The target is an N-acetylglutamate synthase-like GNAT family acetyltransferase from Oikeobacillus pervagus.

Target sequence: MLKTIRKASEKDVDRIMKFLQEAKVSTADVDSQLHPFLLLESDNGEVLATLGIHMQEGKGLLRSLVISPCVEQYEVVALFREAFKFAVEERLEKIYLYTKLNSAVDFFHLLGFQKVDVDDSPSFVKSYKQFSEAILMEKSFSV

Starting nanobody, numbered sequentially along the chain: QVQLQESGGGLVQAGGSLRLSCAASGNDFSDDAFGWYRQAPGKEREFVAAILDDGDTNYADSVKGRFTISRDNAKNTVYLQMNSLKPEDTAVYYCASALLLYWGQGTQVTVSS

The predicted pose of the binder on its target:
């Protein structure tokens, strides 16, 4: 199966919403004009993974990461690499993410993230914390 | 099938230096990101350092300025240069690959006071 990663456009909104709904993830953030999305899709047009990027004040927050079971680890890494390219293109100083799993923390360390105190993060990032156990991680870029 | 093999551990006095190596086989090394983790007896595994495919590096605060991660794509090898070693650095050191999310068997570093 050949898979590709690309930025979503307005024509992808319905496909993204359906994919998030099937994964029982909020669709409130689906708006390619305000919050970009990256898609991993198959050669037959099936959405296999999504990653949303909320931007404010030179910072980004990665959200709505949904990955189908058929996605391989190297494809997950590629999805994040595209997100980093996008962040650099948008001149973001830092990007953030929340995770609940210690094994995911190890993975994100390999991608250049570090744990940070939620209290030291931007207010828009703090407003997205949904669980008390959530671990906030931060990656910085040279601008 | 990729394997990670750590080497270079040993016994060293505090203030000394060691260089760890991680040989990777089977994968496209240049497209991968690698890291070092460590685990002391009775403690959880902790992050030490990472080096991405573009050469960017990430260090735990406890090792910044003392440890340097590097990679040699021609030899498919990742290195961890450890300087100014402290007894608190005593642990088993593991190499990991982002593409595999898998650790090698580890190499023991023991720093005597």

All structures and binding effects described here are computed predictions, and none is an experimental measurement.

Trial 1 makes the substitution A98→Y in the binder's CDR3, and the design ranks far worse than the start. The alanine rests against target L110, and its backbone forms a hydrogen bond with target Q73. With tyrosine, no reliable binding arrangement is predicted. A plausible reading is that a space suited to a methyl group cannot hold an aromatic ring. The starting design remains the running best.

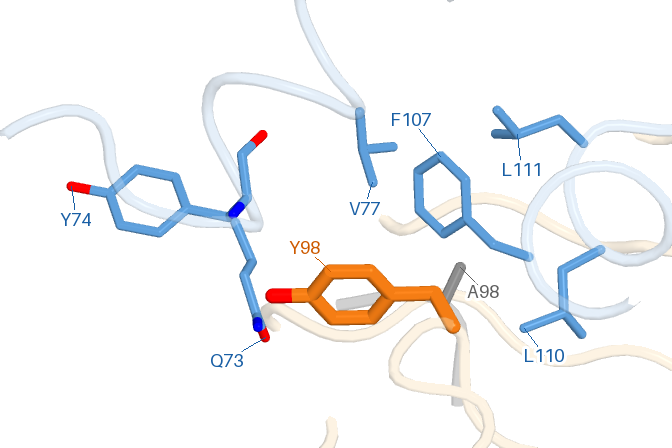
A98→Y near target Q73, F107 and L110, with the old side chain in gray, the new one in orange and target residues in blue. Dashes in these pictures mark polar contacts in a single prediction; the discussion ignores those that don't recur across predictions.

Trial 2 tries L52→Q in CDR2, and the predicted effect is positive. Leucine lies against target L111. Glutamine keeps that contact and adds a hydrogen bond to the backbone of target L110, something a hydrocarbon side chain cannot do. Meanwhile, binder N58 loses its hydrogen bonds to target Q114 and to the backbone of H109 and F113. The new polar contact may outweigh those losses, and Q52 is carried forward in the running best.

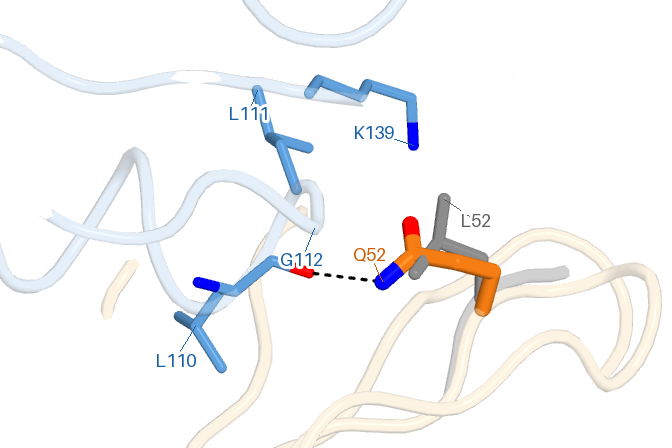
L52→Q beside target L110, L111, G112 and K139.

In trial 3, L99→T in CDR3 leaves the ranking about the same. Leucine sits against target Y74 and V77 and shares a backbone-to-backbone hydrogen bond with Y74. Threonine keeps both packing contacts but lacks the hydrogen bond. This patch apparently tolerates a smaller, more polar residue, though the running best keeps leucine.

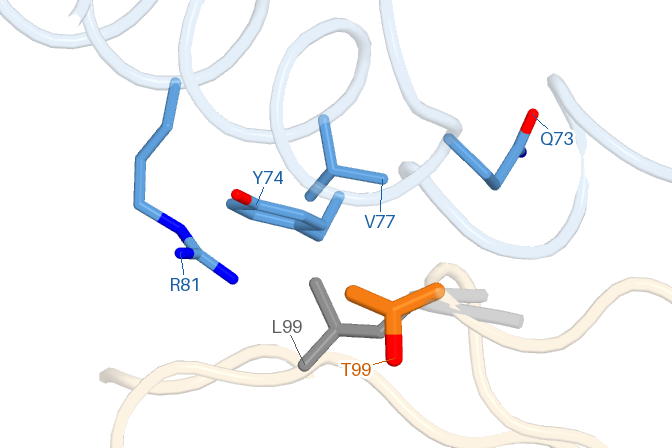
L99→T with target Y74 and V77 and their neighbours.

Trial 4 introduces G35→H in CDR1, and the modelled interaction gets much weaker. Glycine only grazes target L110, and the histidine variant yields no dependable model of the complex. Having little contact does not mean having room to spare: the absence of a side chain may be what lets the target helix come so close. Glycine stays.

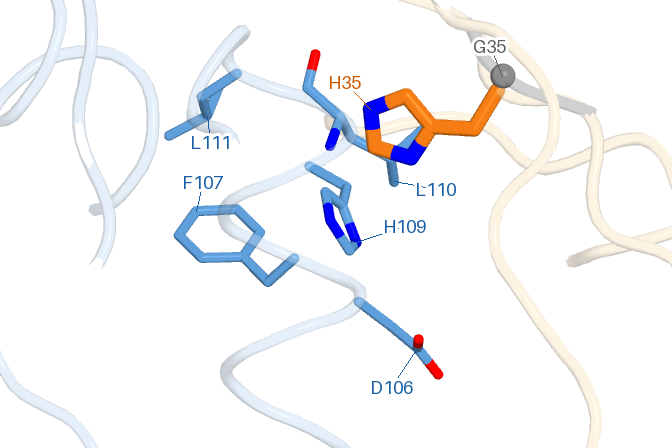
G35→H near target D106, F107 and L110, with the variant laid onto the earlier design's pose.

With L101→I in CDR3, trial 5 ranks worse. Leucine touches target Q73 and F107, whereas isoleucine reaches only Q73. The two residues have the same composition, but isoleucine branches next to the backbone, which may suit this loop poorly. The contacts alone do not establish the cause, and the substitution is dropped.

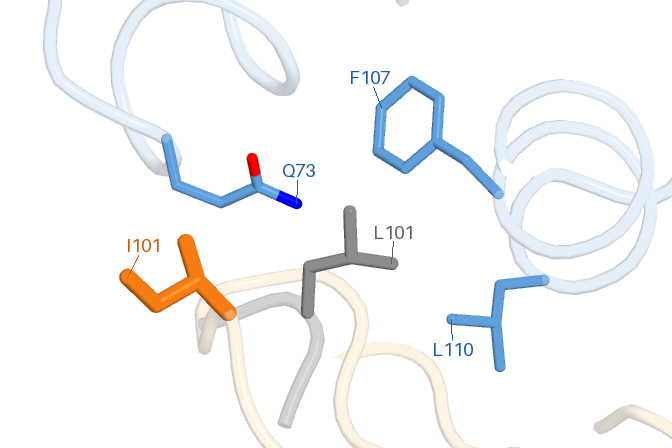
L101→I beside target Q73, F107 and L110.

Trial 6 tests A50→Y in CDR2, with a strongly negative predicted effect. Alanine sits directly against target L110, and with tyrosine in its place the binder has no convincing docked position. As at binder positions 35 and 98, a ring has replaced a very small residue next to L110, so crowding is the likely explanation. The running best is unchanged.

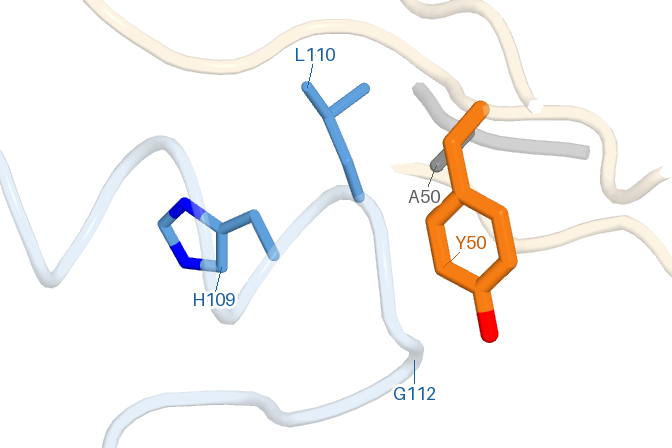
A50→Y facing target H109, L110 and G112.

Trial 7 makes A33→F in CDR1, and the modelled interaction gets stronger. Alanine only brushes target R81 and L110. Phenylalanine reaches V77, R81, F84, L110 and L111, a largely hydrophobic group of helical residues, which suggests that it fills a hollow the alanine left empty.

The neighbouring contacts shift too. Binder D31 trades its backbone hydrogen bond to target R81 for packing and a salt bridge with the same arginine. Binder Q52 leaves L110 and L111 and forms a hydrogen bond with K139, on a target strand. These shifts may contribute to the gain, and F33 joins Q52 in the running best.

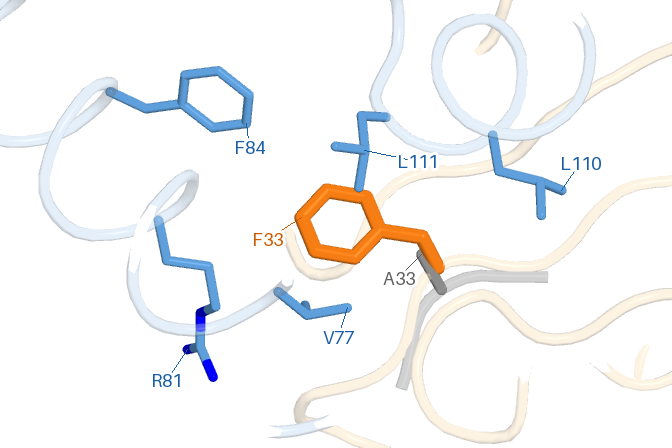
A33→F among target V77, R81, F84, L110 and L111.

Trial 8, D31→T in CDR1, has an essentially neutral predicted effect. Aspartate lies against target R81 and pairs with its positive charge, while the uncharged threonine keeps only the packing. The salt bridge seems to add little, as is common when water competes for both charges. The running best retains D31.

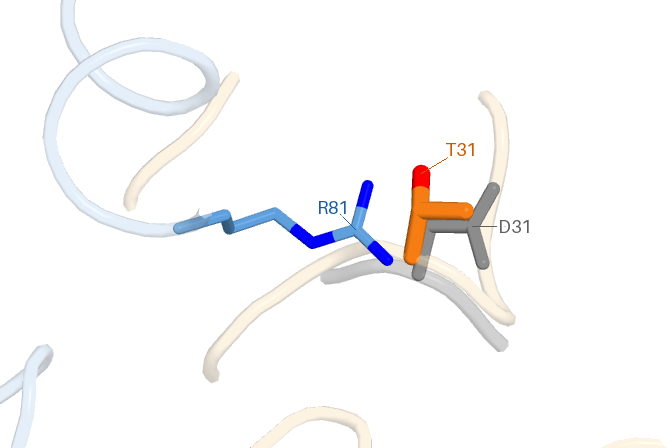
D31→T next to target R81.

In trial 9, Q52→I in CDR2 ranks far worse. Isoleucine cannot make glutamine's hydrogen bond to target K139 and settles against L111 instead. Binder F33 loses contact with target V77, and binder D31 reverts from the salt bridge to a backbone hydrogen bond with R81. Binder N58 regains hydrogen bonds to target Q114 and the F113 backbone, but these evidently do not compensate.

Both leucine and isoleucine have now ranked below glutamine here, so the position appears to favor a flexible side chain with a polar tip. Q52 stays.

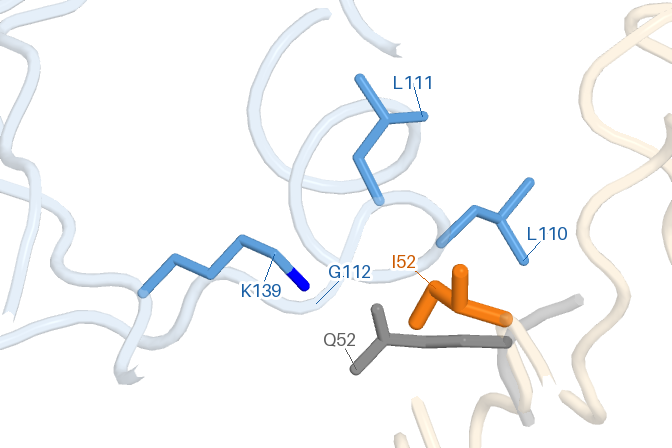
Q52→I beside target L110, L111, G112 and K139.

Trial 10 shortens a CDR3 side chain with L101→A, and the ranking barely moves. Alanine keeps leucine's contact with target Q73 and loses the one with F107. Isoleucine lost that same contact and ranked worse, so its result may owe more to its shape, or to being tested before F33 was present. Leucine is retained.

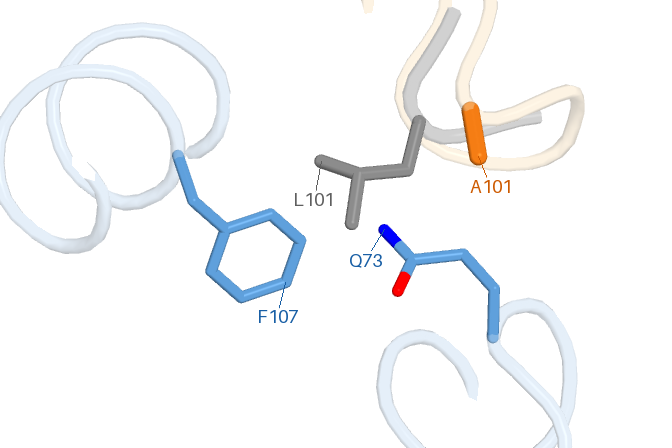
L101→A with target Q73 and F107.

For D31→Y in trial 11, the modelled interaction is about as strong as in the running best. Tyrosine lies against target R81 but cannot reproduce aspartate's salt bridge. Since both threonine and a large aromatic residue are tolerated, this CDR1 position seems to have room and little need for charge. The substitution is not kept.

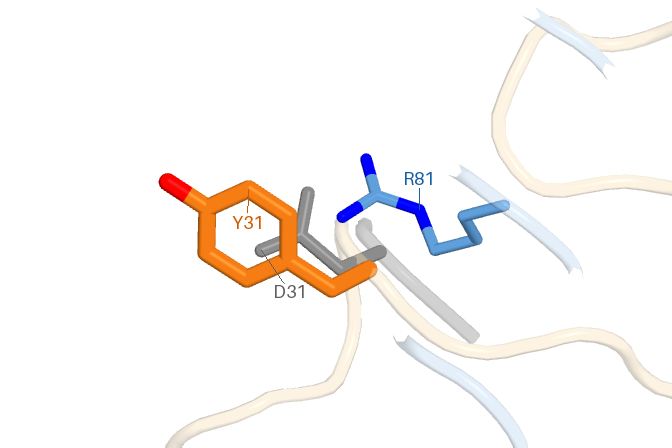
D31→Y next to target R81.

Trial 12 removes a side chain altogether with L101→G, and the predicted effect is negligible. Where leucine meets target Q73 and F107, glycine only skims Q73. The side chain at this position therefore seems to contribute little in the current design. The running best stands.

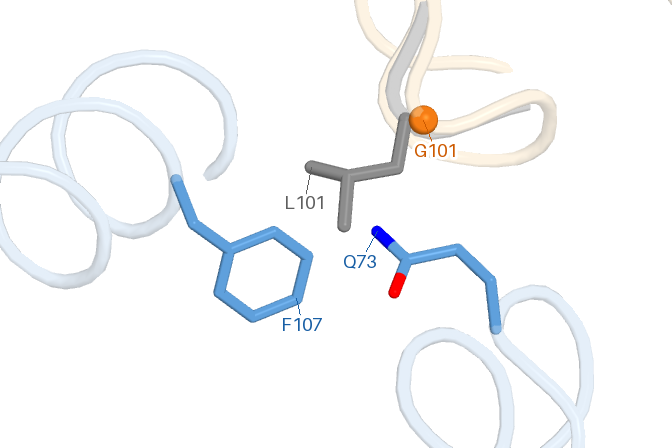
L101→G near target Q73 and F107.

Y59→Q in CDR2, trial 13, also ranks about level with the running best. Tyrosine makes only marginal contact with Q114, in a target loop, and the same is true of glutamine. Neither engages the target enough for the chemistry to matter much, it seems, and tyrosine remains.

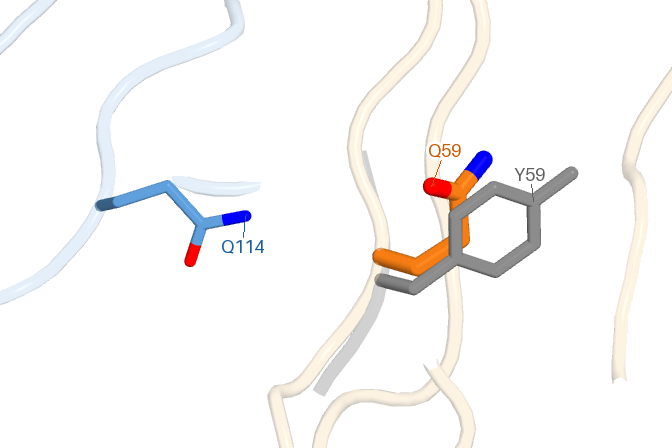
Y59→Q near target Q114.

Trial 14 places L100→F in CDR3, with no real change in the predicted interaction. Leucine has no consistent contact with the target, and phenylalanine merely grazes Q73. Binder L99 recovers its backbone hydrogen bond with target Y74, without apparent benefit. A larger hydrophobic group presumably needs a surface to bury itself against, and this one is not carried forward.

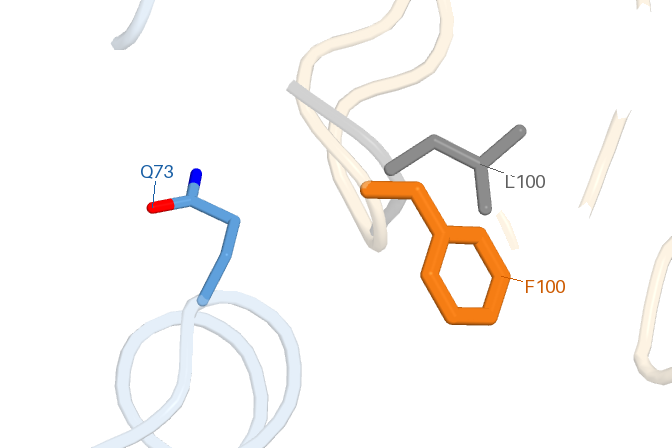
L100→F near target Q73.

In trial 15, D53→F in CDR2 leaves the ranking roughly where it is. Aspartate forms a salt bridge with target R81, and phenylalanine packs against that arginine instead. Binder D31 also gives up its salt bridge for a backbone hydrogen bond to R81. Charge pairing with R81 thus appears dispensable, at least when other contacts replace it. The running best keeps D53.

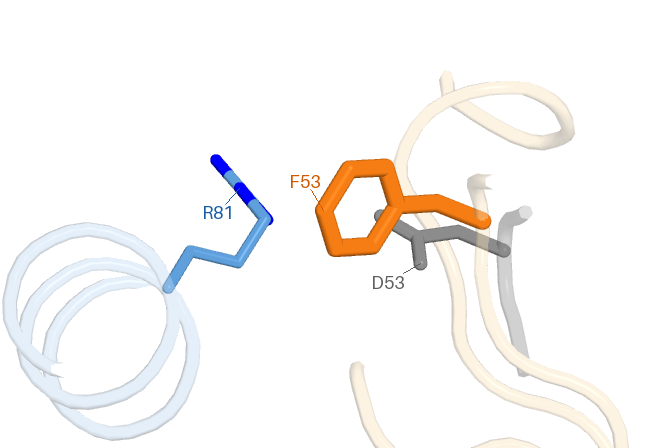
D53→F next to target R81.

Trial 16 tries D31→S, and the predicted effect is again neutral. Serine loses the salt bridge and hardly reaches target R81 at all. Together with threonine and tyrosine, it suggests that neither charge nor packing at position 31 matters much. Aspartate stays.

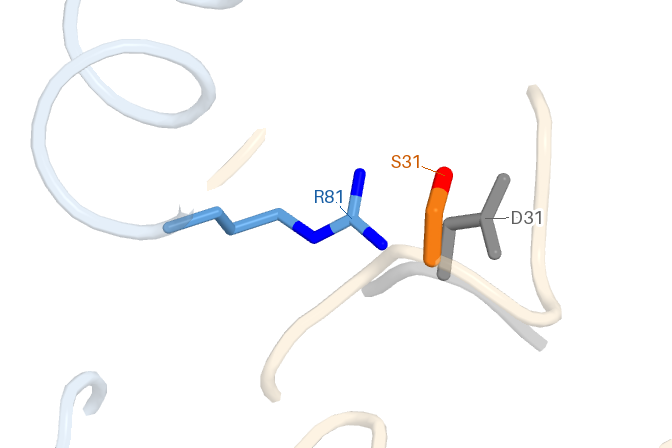
D31→S near target R81.

With L101→F in trial 17, the design ranks about the same. Phenylalanine keeps leucine's contacts with target Q73 and F107 and extends to D106 and L110. The wider contact brings no advantage, just as trimming to alanine or glycine brings no penalty. Touching more of the target does not by itself improve a design, and leucine is kept.

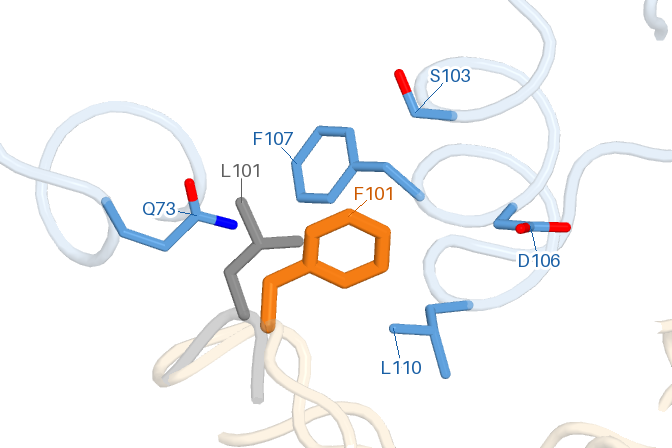
L101→F among target Q73, S103, D106, F107 and L110.

Trial 18 makes L99→Q in CDR3, and the predicted effect is positive. Glutamine lies against target Y74 and V77, as leucine does, and binder A98 gains a contact with target F107. The loop may seat itself a little differently, but the contacts do not clearly explain the gain. Polarity alone is a doubtful reason, since threonine made no difference in an earlier design. Q99 enters the running best.

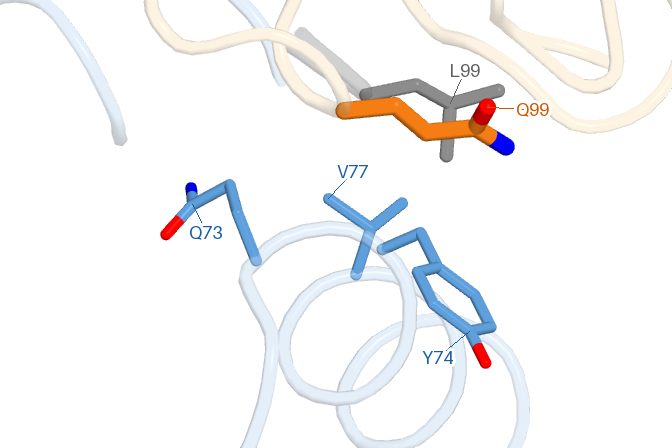
L99→Q beside target Q73, Y74 and V77.

The best design overall combines A33→F, L52→Q and L99→Q. It ranks far better than the start, and its interface is predicted with confidence.

Final sequence: QVQLQESGGGLVQAGGSLRLSCAASGNDFSDDFFGWYRQAPGKEREFVAAIQDDGDTNYADSVKGRFTISRDNAKNTVYLQMNSLKPEDTAVYYCASAQLLYWGQGTQVTVSS

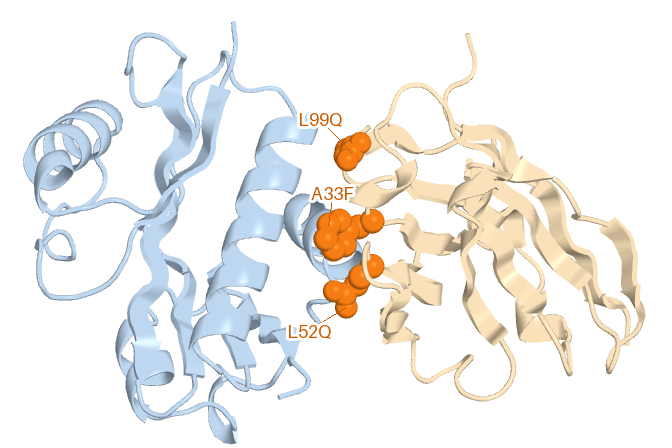
The whole final complex, with the target in pale blue, the binder in pale orange and the side chains that differ from the start as orange spheres.

For this target, the predictions favor a binder that fits closely around the helical surface at L110. They favor phenylalanine at binder position 33, reaching target V77, R81, F84, L110 and L111. At position 52 they prefer glutamine, which can hydrogen bond to target K139, over leucine or isoleucine. Glutamine is also preferred at position 99, against target Y74 and V77, for less certain reasons.

Binder Y37, F47, A96 and W103 complete the modelled interface against target D106, H109 and L110, and binder N58 meets target G112, although none of these positions is varied in the trials. Binder positions 31, 53, 59 and 100 tolerate the substitutions tried, as does 101 apart from isoleucine, and the salt bridges to target R81 appear optional.

Above all, the predictions favor keeping binder G35, A50 and A98 small. The ring-bearing residues tried at these positions each leave no reliable complex, so bulk is best avoided there and placed at position 33, where the target appears to have room for it.